# Mutating a nanobody against a Campylobacter DUF779 domain

The surface this nanobody covers consists of a helical segment, neighbouring strands and loops, one of them rich in glycine. It belongs to a DUF779 domain-containing protein from an unclassified Campylobacter, and the sequence used may be one domain of that protein. No binding is measured here: all structures are computed, and every outcome is a prediction drawn from the modelled interface.

Target sequence: MLKASKNALDLIEKLKALYPNFIIYVSGGCCDGSALMVYDDFKLGENDYKLGEIENIGIFVHIKHYKAYLEGKNLELDATRGRGSEFSLDYELNEHFLLHSELCEI

Starting nanobody: QVQLVESGGGLVQSGDSLRLSCTASGRISRFNFLGWYRQAPGKRRELVADISGNGITIYADSVKGRFTISRDNTKDTVYLQMNSLKPEDTAVYYCNAYSEFTLREYWGKGTQVTVSS

Modelled complex:
């Protein structure tokens, strides 16, 4: 199951004020602390798996990553201060998303 | 820029073994996932087996116990050992590499595996 923290909901609202639509894409392991990516022009393909939606925003990951790390786990979308990738739409907001697993012990 | 070249396909009988190889034109250590999909006539392409950079393996239920995936970073090659082949394993087998860093996916051209009864 996928849920969102207050920090994540707040960042989503900030992004909605700037971008009419976007997705959030998991780009690293669930336990390595990597920032998630925010895109407004991502083309979803056959290997992109939808983890769920938060406030009508789709959260996606590659199927191999899902099967290796996330399947069967409770997940939380979170956000924190600091820039992630310069290629993510949230870069200029000086915040980024994180994905937590309640069963991930790194 | 990355090319994946499969080899080892062919026509075999039920119960036989084959070993597929996929060699990359670049270093395979840069990919988070390397593995194999297959597509039988009239079916969707399905994930068969995958091995992550840290050694986590994924297998389709239909091949567990029969297929083994491995990698050799020094040769930039991933292998699929296919034992106890069945006619339902007949498909084109595609090598696939995925980088979580660039979000890019790379596909080989495929190699045909045909298992006669």
């Amino acid at each position: 199951m996928l849920k969102a923290s207050k920090n994540a909901l707040d960042l989503i609202e900030k992004l909605k004020a700037l971008y009419p639509n976007f997705i959030i894409y998991v780009s690293g392991g669930c336990c390595d602390g990597s920032a998630l990516m925010v895109y407004d022009d991502f083309k979803l393909g056959e290997n992109d798996y939808k983890l769920g939606e938060i406030e009508n925003i789709g959260i996606f990951v590659h199927i191999k990553h899902y099967k290796a790390y996330l399947e069967g786990k409770n997940l939380e979308l979170d956000a924190t201060r600091g820039r992630g990738s310069e290629f993510s739409l949230d870069y200029e907001l000086n915040e980024h998303f994180l994905l937590h697993s309640e069963l991930c012990e790194i | 820029q990355v090319q994946l070249v499969e080899s080892g396909g062919g026509l075999v009988q039920s119960g036989d073994s084959l070993r597929l190889s996929c060699t990359a034109s670049g270093r395979i250590s840069r990919f988070n996932f390397l593995g194999w999909y297959r597509q039988a006539p009239g079916k969707r392409r399905e994930l068969v087996a995958d091995i992550s950079g840290n050694g986590i393996t994924i297998y389709a239920d239909s091949v567990k116990g029969r297929f083994t995936i491995s990698r050799d970073n020094t040769k930039d090659t991933v292998y699929l050992q296919m034992n106890s082949l069945k006619p339902e394993d007949t498909a084109v087998y595609y090598c696939n590499a995925y980088s979580e860093f660039t979000l890019r996916e790379y596909w080989g051209k495929g190699t045909q595996v045909t298992v006669s009864s």

Residues are numbered sequentially along each chain, without an antibody numbering scheme. All mutations are in the nanobody, and each variant is built on, and compared with, the best design so far.

## 1. Gly35→Ser

Gly35, in CDR1, only grazes the target's Lys64. With serine there, the design is predicted to bind much more weakly, and no reliable bound arrangement emerges. Glycine has no side chain, so even a small addition may crowd the space around the lysine.

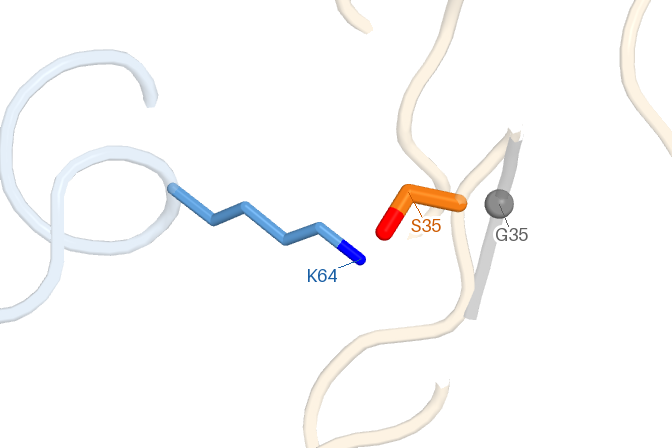
Gly35→Ser laid onto the earlier design's pose near Lys64, with the old residue in gray, the new side chain in orange and the target in blue. Only one of the repeated predictions is pictured each time, with dashes for its possible hydrogen bonds; only those that persist from model to model count as bonds in the text.

## 2. Leu34→Ile + Phe101→Tyr

Leu34 in CDR1 lies at the fringe of the target's Lys64, while Phe101 in CDR3 has no lasting contact with the target. The pair is predicted to improve binding, and both mutations are carried forward. Ile34 remains marginal and Tyr101 makes no steady contact in this model, so the contacts neither explain the gain nor show which mutation supplies it.

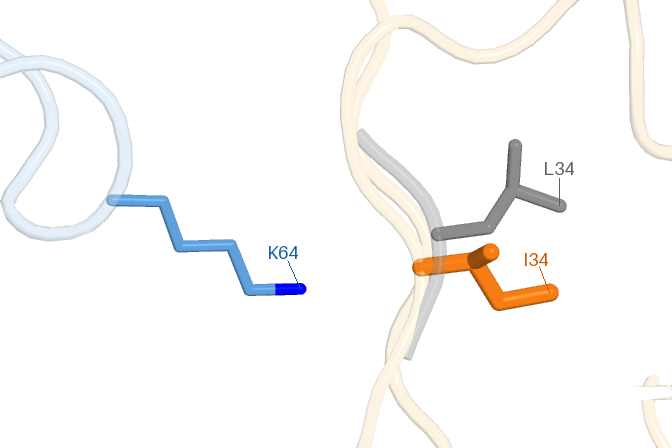
Leu34→Ile beside the target's Lys64.

## 3. Ser52→Pro + Asn96→Leu

Ser52 in CDR2 brushes the target's Tyr69. Asn96 in CDR3 hydrogen-bonds to the target's Lys64 through both backbone and side chain. The result is a large predicted loss, with no dependable placement of the nanobody. Leucine cannot accept a side-chain hydrogen bond from the lysine, and proline may distort CDR2; either could be responsible.

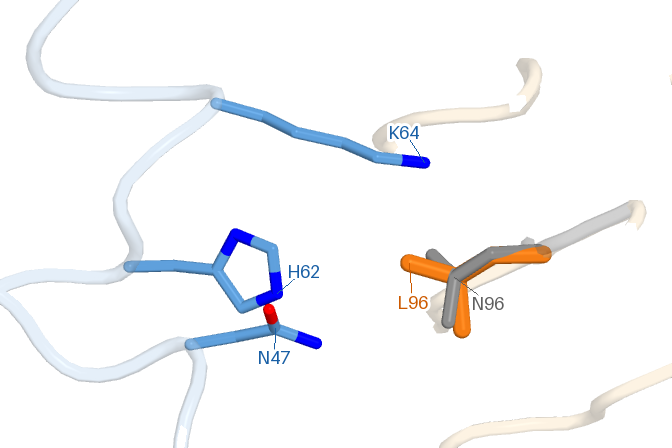
Asn96→Leu laid onto the earlier pose, with the target's Asn47, His62 and Lys64.

## 4. Asp50→Trp

Asp50 in CDR2 lies against the target's Lys64 and forms a salt bridge with it. Tryptophan is predicted to impair binding severely, leaving the complex poorly defined. The likely cost is twofold: the lysine loses its counter-charge, and a bulky ring system takes the place of a short side chain.

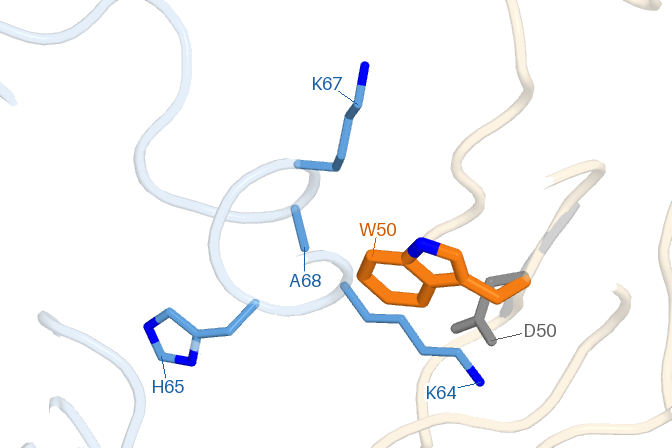
Asp50→Trp laid onto the earlier pose, with the target's Lys64, His65, Lys67 and Ala68.

## 5. Ser99→Asn

Ser99 in CDR3 makes no persistent contact with the target. The asparagine variant is predicted to bind more tightly and becomes the best design so far.

Asn99 also stays clear of the target, but its neighbours change. The nanobody's Glu100 gains a backbone-to-backbone hydrogen bond with the target's Gly28, while no longer packing against His65, and the nanobody's Tyr101 settles against Gly28. The mutation probably acts indirectly, favouring a CDR3 shape that fits the glycine-rich loop, whose backbone is easy to approach.

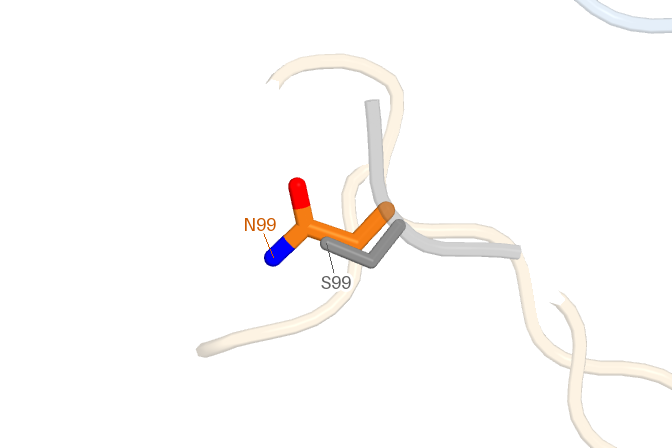
Ser99→Asn, with no target residue close enough to be drawn.

## 6. Phe33→Leu + Glu105→Gly

Phe33 in CDR1 rests on the target helix, across Lys64, His65, Ala68 and Tyr69. Glu105 in CDR3 both packs against and hydrogen-bonds to the target's Asn47 and His62. Together the mutations are predicted to diminish binding sharply, and the model finds no convincing complex. Leucine lacks the broad face of the ring and glycine removes a polar side chain altogether, so both may contribute.

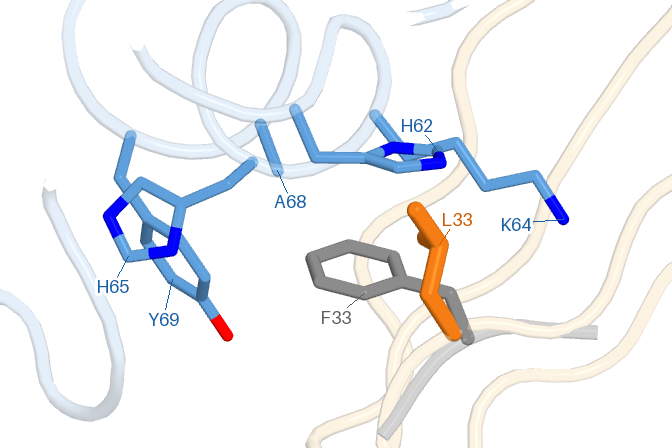
Phe33→Leu laid onto the earlier pose, with the target's His62, Lys64, His65, Ala68 and Tyr69.

## 7. Asp50→Tyr + Glu105→Ser

Asp50 pairs with the target's Lys64, and Glu105 hydrogen-bonds to its Asn47 and His62. This variant is predicted to bind far more weakly, and its position on the target is uncertain. Tyrosine cannot form the salt bridge, and serine is probably too short to reach the glutamate's partners. Their separate costs are unknown.

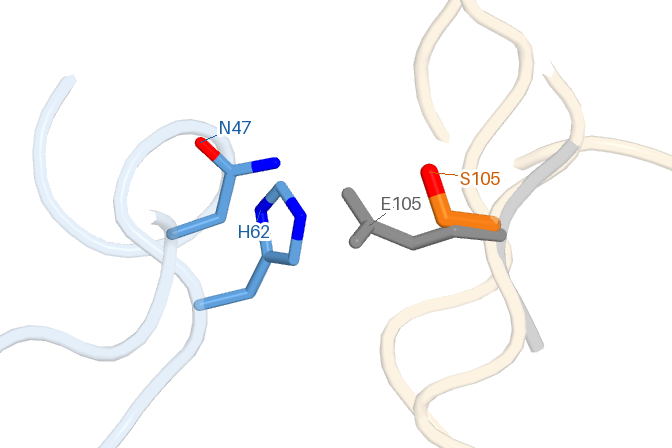
Glu105→Ser laid onto the earlier pose, with the target's Asn47 and His62.

## 8. Leu103→Ser

Leu103 in CDR3 nestles against the target's Tyr25, Ser27 and Tyr39. Serine brings a large predicted loss, with no well-defined binding mode. As a lone mutation, it suggests that the target's tyrosine rings need a sizeable nonpolar partner, which a small hydroxyl side chain cannot provide.

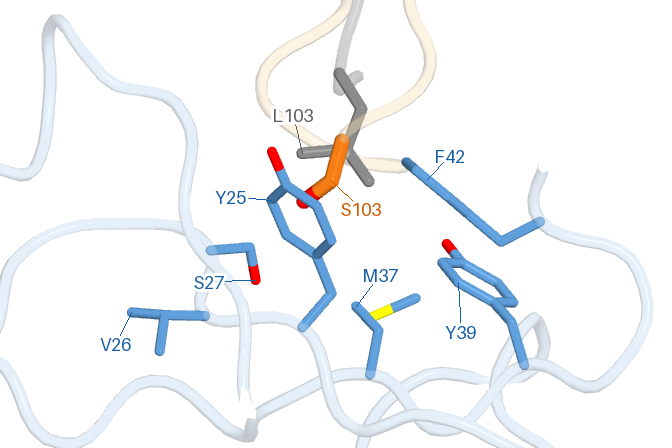
Leu103→Ser among the target's Tyr25, Val26, Ser27, Met37, Tyr39 and Phe42.

## 9. Glu100→Thr

Glu100 lies against the target's Gly28, makes backbone hydrogen bonds to Ser27 and Gly28, and hydrogen-bonds to His65 with its side chain. Threonine is predicted to impair binding greatly, although a complex still forms in the model.

Thr100 keeps the backbone bond to Gly28 and adds a side-chain bond to that residue's backbone, but it loses the Ser27 bond and merely packs against His65. Elsewhere, the nanobody's Tyr101 gains packing with the target's Asp32, and Glu105 loses its packing with Asn47. The new contacts evidently do not compensate, perhaps because glutamate's length and charge let it link the target's loop to its helix.

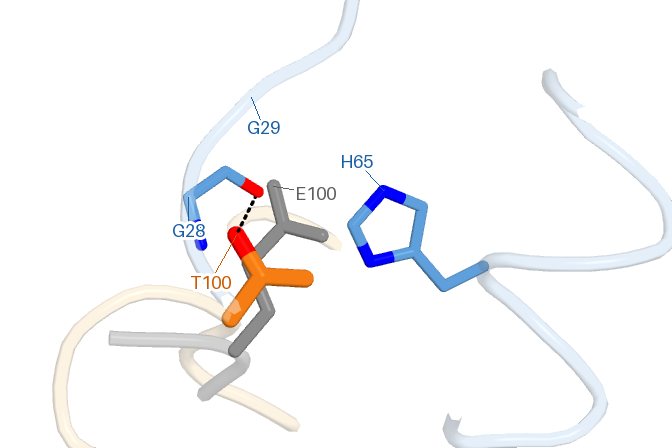
Glu100→Thr with the target's Gly28, Gly29 and His65.

## 10. Ile34→Thr + Asp50→Ser

Ile34 makes only glancing contact with the target's Lys64, whereas Asp50 forms the salt bridge to it. Predicted binding is much weaker, and no trustworthy pose is found. Serine is small, so bulk at position 50 cannot be the cause this time. Lost charge is the explanation common to the Asp50 variants, though threonine at 34 may also unsettle the nanobody.

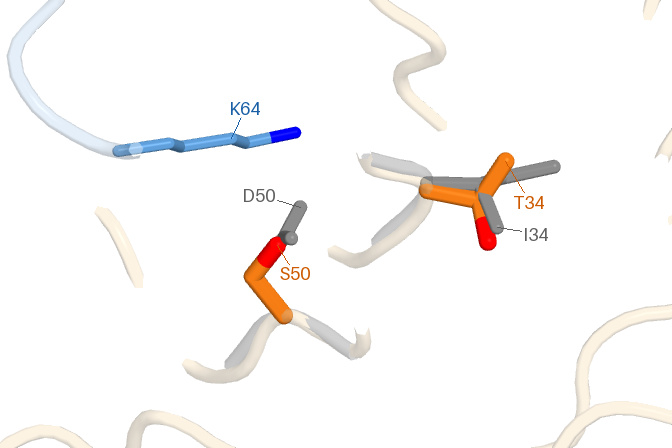
Ile34→Thr + Asp50→Ser around the target's Lys64.

## 11. Phe33→Gln + Gly35→Glu

Phe33 covers the target helix from Lys64 to Tyr69, and Gly35 is at the edge of contact with Lys64. The combination is predicted to diminish binding heavily, and the nanobody has no settled position. An acid near a lysine might seem attractive, but even serine is poorly tolerated at position 35. Crowding there and loss of the aromatic ring are both plausible causes.

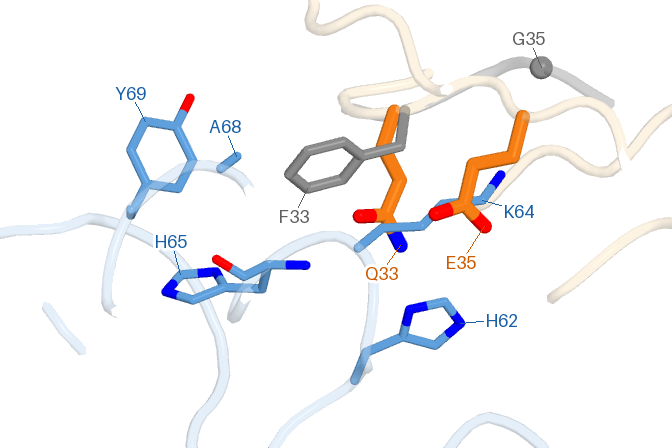
Phe33→Gln + Gly35→Glu laid onto the earlier pose, with the target's His62, Lys64, His65, Ala68 and Tyr69.

## 12. Asn32→Ser + Ser52→Ala

The nanobody's Asn32, in CDR1, has no regular contact with the target, and Ser52 only skims the target's Tyr69. These mutations are predicted to boost binding, and both are retained in the best design so far.

Ser32 remains out of contact and Ala52 stays at the margin of Tyr69, but the nanobody's Glu100 now also packs against the target's Gly29. A subtle adjustment of the binding loops could account for this, although neither mutation can be credited alone.

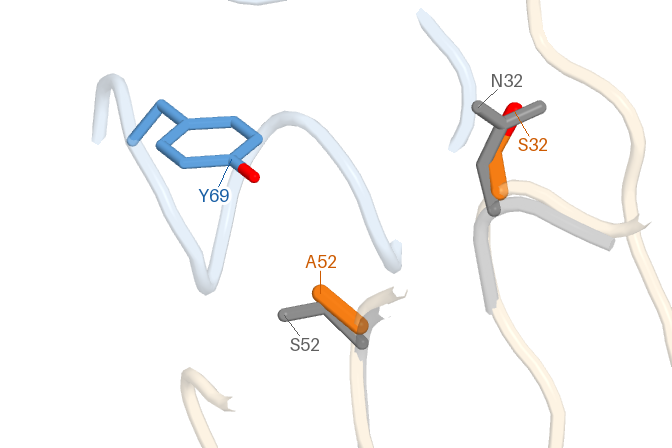
Asn32→Ser + Ser52→Ala, with the target's Tyr69.

## 13. Ile58→Arg + Leu103→Arg

Ile58 in CDR2 leans on the target's Lys64, Lys67 and Ala68, while Leu103 meets its Tyr25, Ser27 and Tyr39. A large loss is predicted, with no credible docking arrangement. Arginine at 58 would bring positive charge close to the target's lysines, and at 103 it would put a long, charged group on a site that seems to prefer a hydrophobic one.

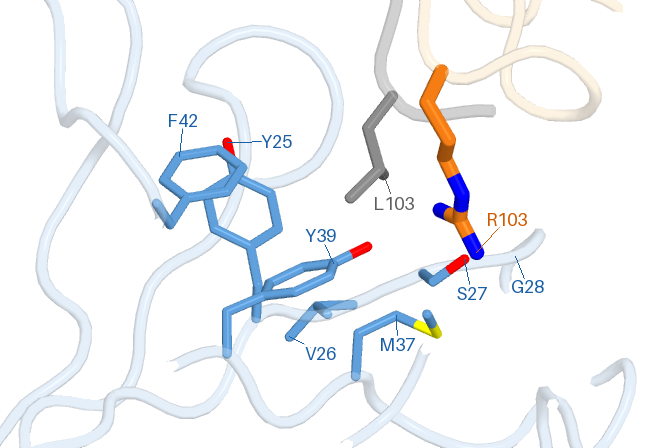
Leu103→Arg laid onto the earlier pose, with target residues including Tyr25, Ser27, Met37, Tyr39 and Phe42.

## 14. Tyr101→Asp + Leu103→Ala

By this stage Tyr101 is well engaged with the target: it lies against Gly28, its backbone hydrogen-bonds to Ser27, and its side chain bonds to Asp32 and the backbone of Gly29. Leu103 occupies the adjacent tyrosine patch. The variant is predicted to bind far more weakly and yields no reliable complex. Aspartate may be repelled by the target's Asp32, while alanine, like serine, probably leaves the patch underfilled.

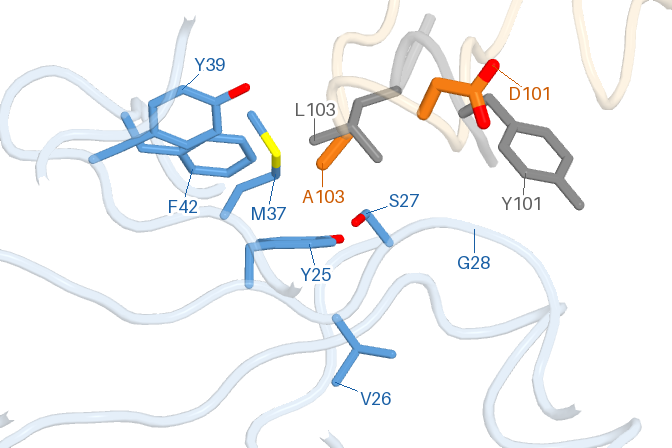
Tyr101→Asp + Leu103→Ala, with target residues including Tyr25, Ser27, Gly28 and Tyr39.

## 15. Tyr98→Ser + Glu100→Tyr

Tyr98 in CDR3 sits against the target's His62, and Glu100 spans its Ser27–Gly29 stretch and His65. The exchange is predicted to impair binding strongly, leaving the pose unresolved. Serine gives up the ring that covers His62, and tyrosine replaces a flexible acid with a bulky neutral group. Since Glu100→Thr is costly by itself, this result does not establish how much Tyr98 matters.

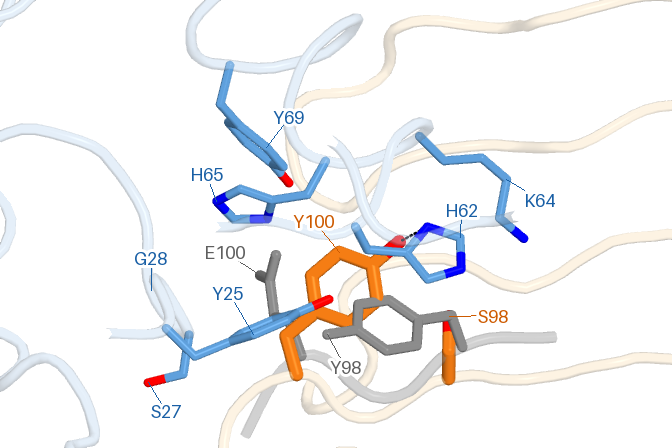
Tyr98→Ser + Glu100→Tyr, with target residues including Ser27, Gly28, His62 and His65.

## 16. Asp50→Gln + Ile58→Asp

Asp50 supplies the counter-charge to the target's Lys64, and Ile58 contacts Lys64, Lys67 and Ala68. The outcome is a steep predicted loss, without a clear binding mode. The nanobody's net charge is unchanged, which suggests that an acid at 58 cannot stand in for the one at 50. Losing isoleucine's nonpolar contact with the helix may add to the cost.

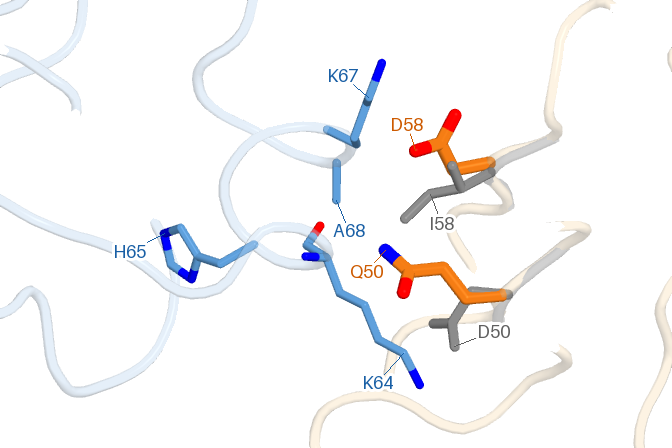
Asp50→Gln + Ile58→Asp laid onto the earlier pose, with the target's Lys64, His65, Lys67 and Ala68.

## 17. Phe33→Met

The Phe33 ring contacts the target's Lys64, His65, Ala68 and Tyr69. With methionine, the design is predicted to bind much more weakly and cannot be placed with confidence. Methionine is hydrophobic and of similar size, so the helix seems to need a flat, rigid ring. The earlier leucine and glutamine variants are consistent with this reading.

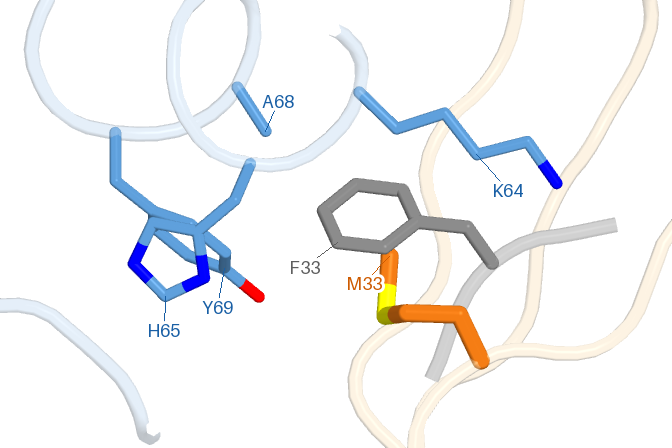
Phe33→Met against the target's Lys64, His65, Ala68 and Tyr69.

## 18. Ala52→Val + Asn96→Gly

Ala52 makes slight contact with the target's Tyr69, and Asn96 hydrogen-bonds to its Lys64. The pair is predicted to diminish binding markedly, and no dependable complex results. Glycine, like leucine earlier, removes the amide that engages the lysine. However, both Asn96 variants also alter position 52, where valine or proline may fit poorly, so the causes cannot be separated.

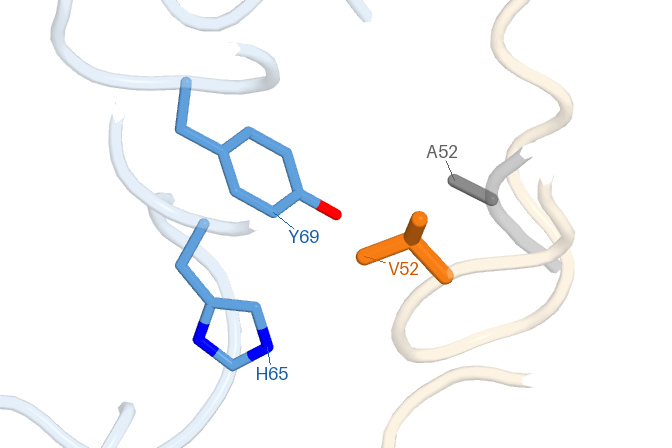
Ala52→Val near the target's His65 and Tyr69.

## 19. Asn54→Tyr

Asn54 in CDR2 hydrogen-bonds to the target's Tyr69. Tyrosine gives a predicted loss, though a milder one than the other rejected variants. Tyr54 packs against Tyr69 in place of the hydrogen bond, and the ring contact appears to be worth less than the polar one it replaces.

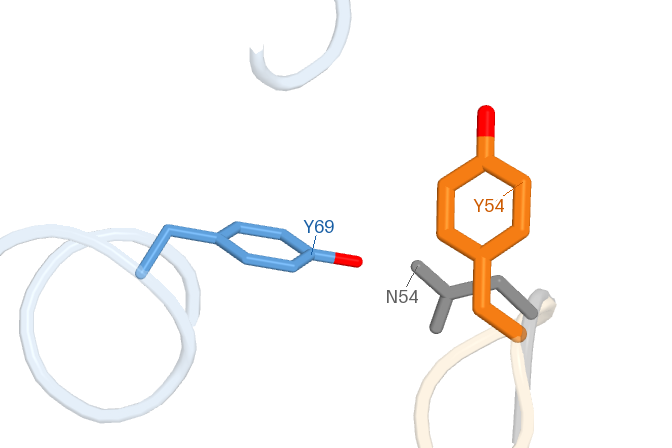
Asn54→Tyr beside the target's Tyr69.

## The best design and what the target favours

The best design overall is variant 12, which carries Asn32→Ser + Leu34→Ile + Ser52→Ala + Ser99→Asn + Phe101→Tyr. It is predicted to bind far more tightly than the starting nanobody, and its modelled interface is moderately confident.

Final nanobody: QVQLVESGGGLVQSGDSLRLSCTASGRISRFSFIGWYRQAPGKRRELVADIAGNGITIYADSVKGRFTISRDNTKDTVYLQMNSLKPEDTAVYYCNAYNEYTLREYWGKGTQVTVSS

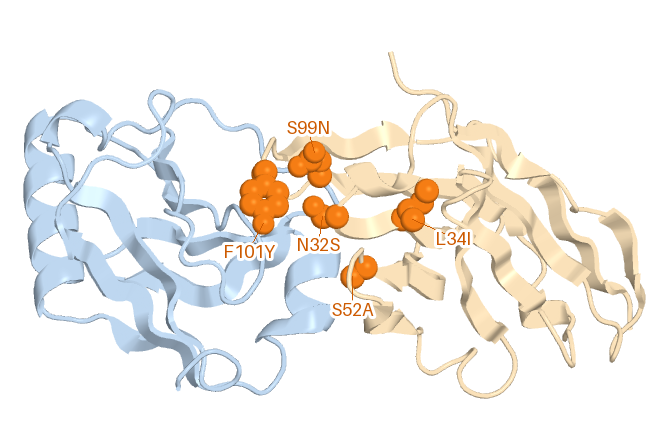
The final complex, with the target in pale blue, the nanobody in pale orange and the side chains that differ from the start as orange spheres.

On the target helix, the predictions favour a close-fitting enclosure for Lys64. The nanobody provides an acid at position 50, an aromatic ring at 33 and no side chain at 35, each supported by a single mutation. An amide at 96 and a nonpolar side chain at 58 also appear suitable, although they are tested only in pairs. At the target's Tyr69, the hydrogen bond from Asn54 is preferred to a second tyrosine ring.

On the target's glycine-rich loop and adjacent strands, the predictions favour a CDR3 with glutamate at 100 to reach His65 and leucine at 103 to cover Tyr25 and Tyr39. With less direct support, they favour tyrosine at 101 for Gly29 and Asp32, a ring at 98 for His62, and glutamate at 105 for Asn47 and His62. The nanobody's framework adds Tyr37 against the target's Asn47 and Lys64, Leu47 against Lys64, and a salt bridge from Arg45 to Glu46, none of them tested by mutation.

The predictions disfavour neutralising Asp50, crowding position 35, replacing the Phe33 ring, and shortening Glu100 or Leu103. Variants that put charge on the nonpolar positions 58 and 103 also fare poorly. Every predicted gain comes from modest changes at positions that had little or no target contact when mutated, so the favoured approach is to keep the central side chains and adjust the residues around them.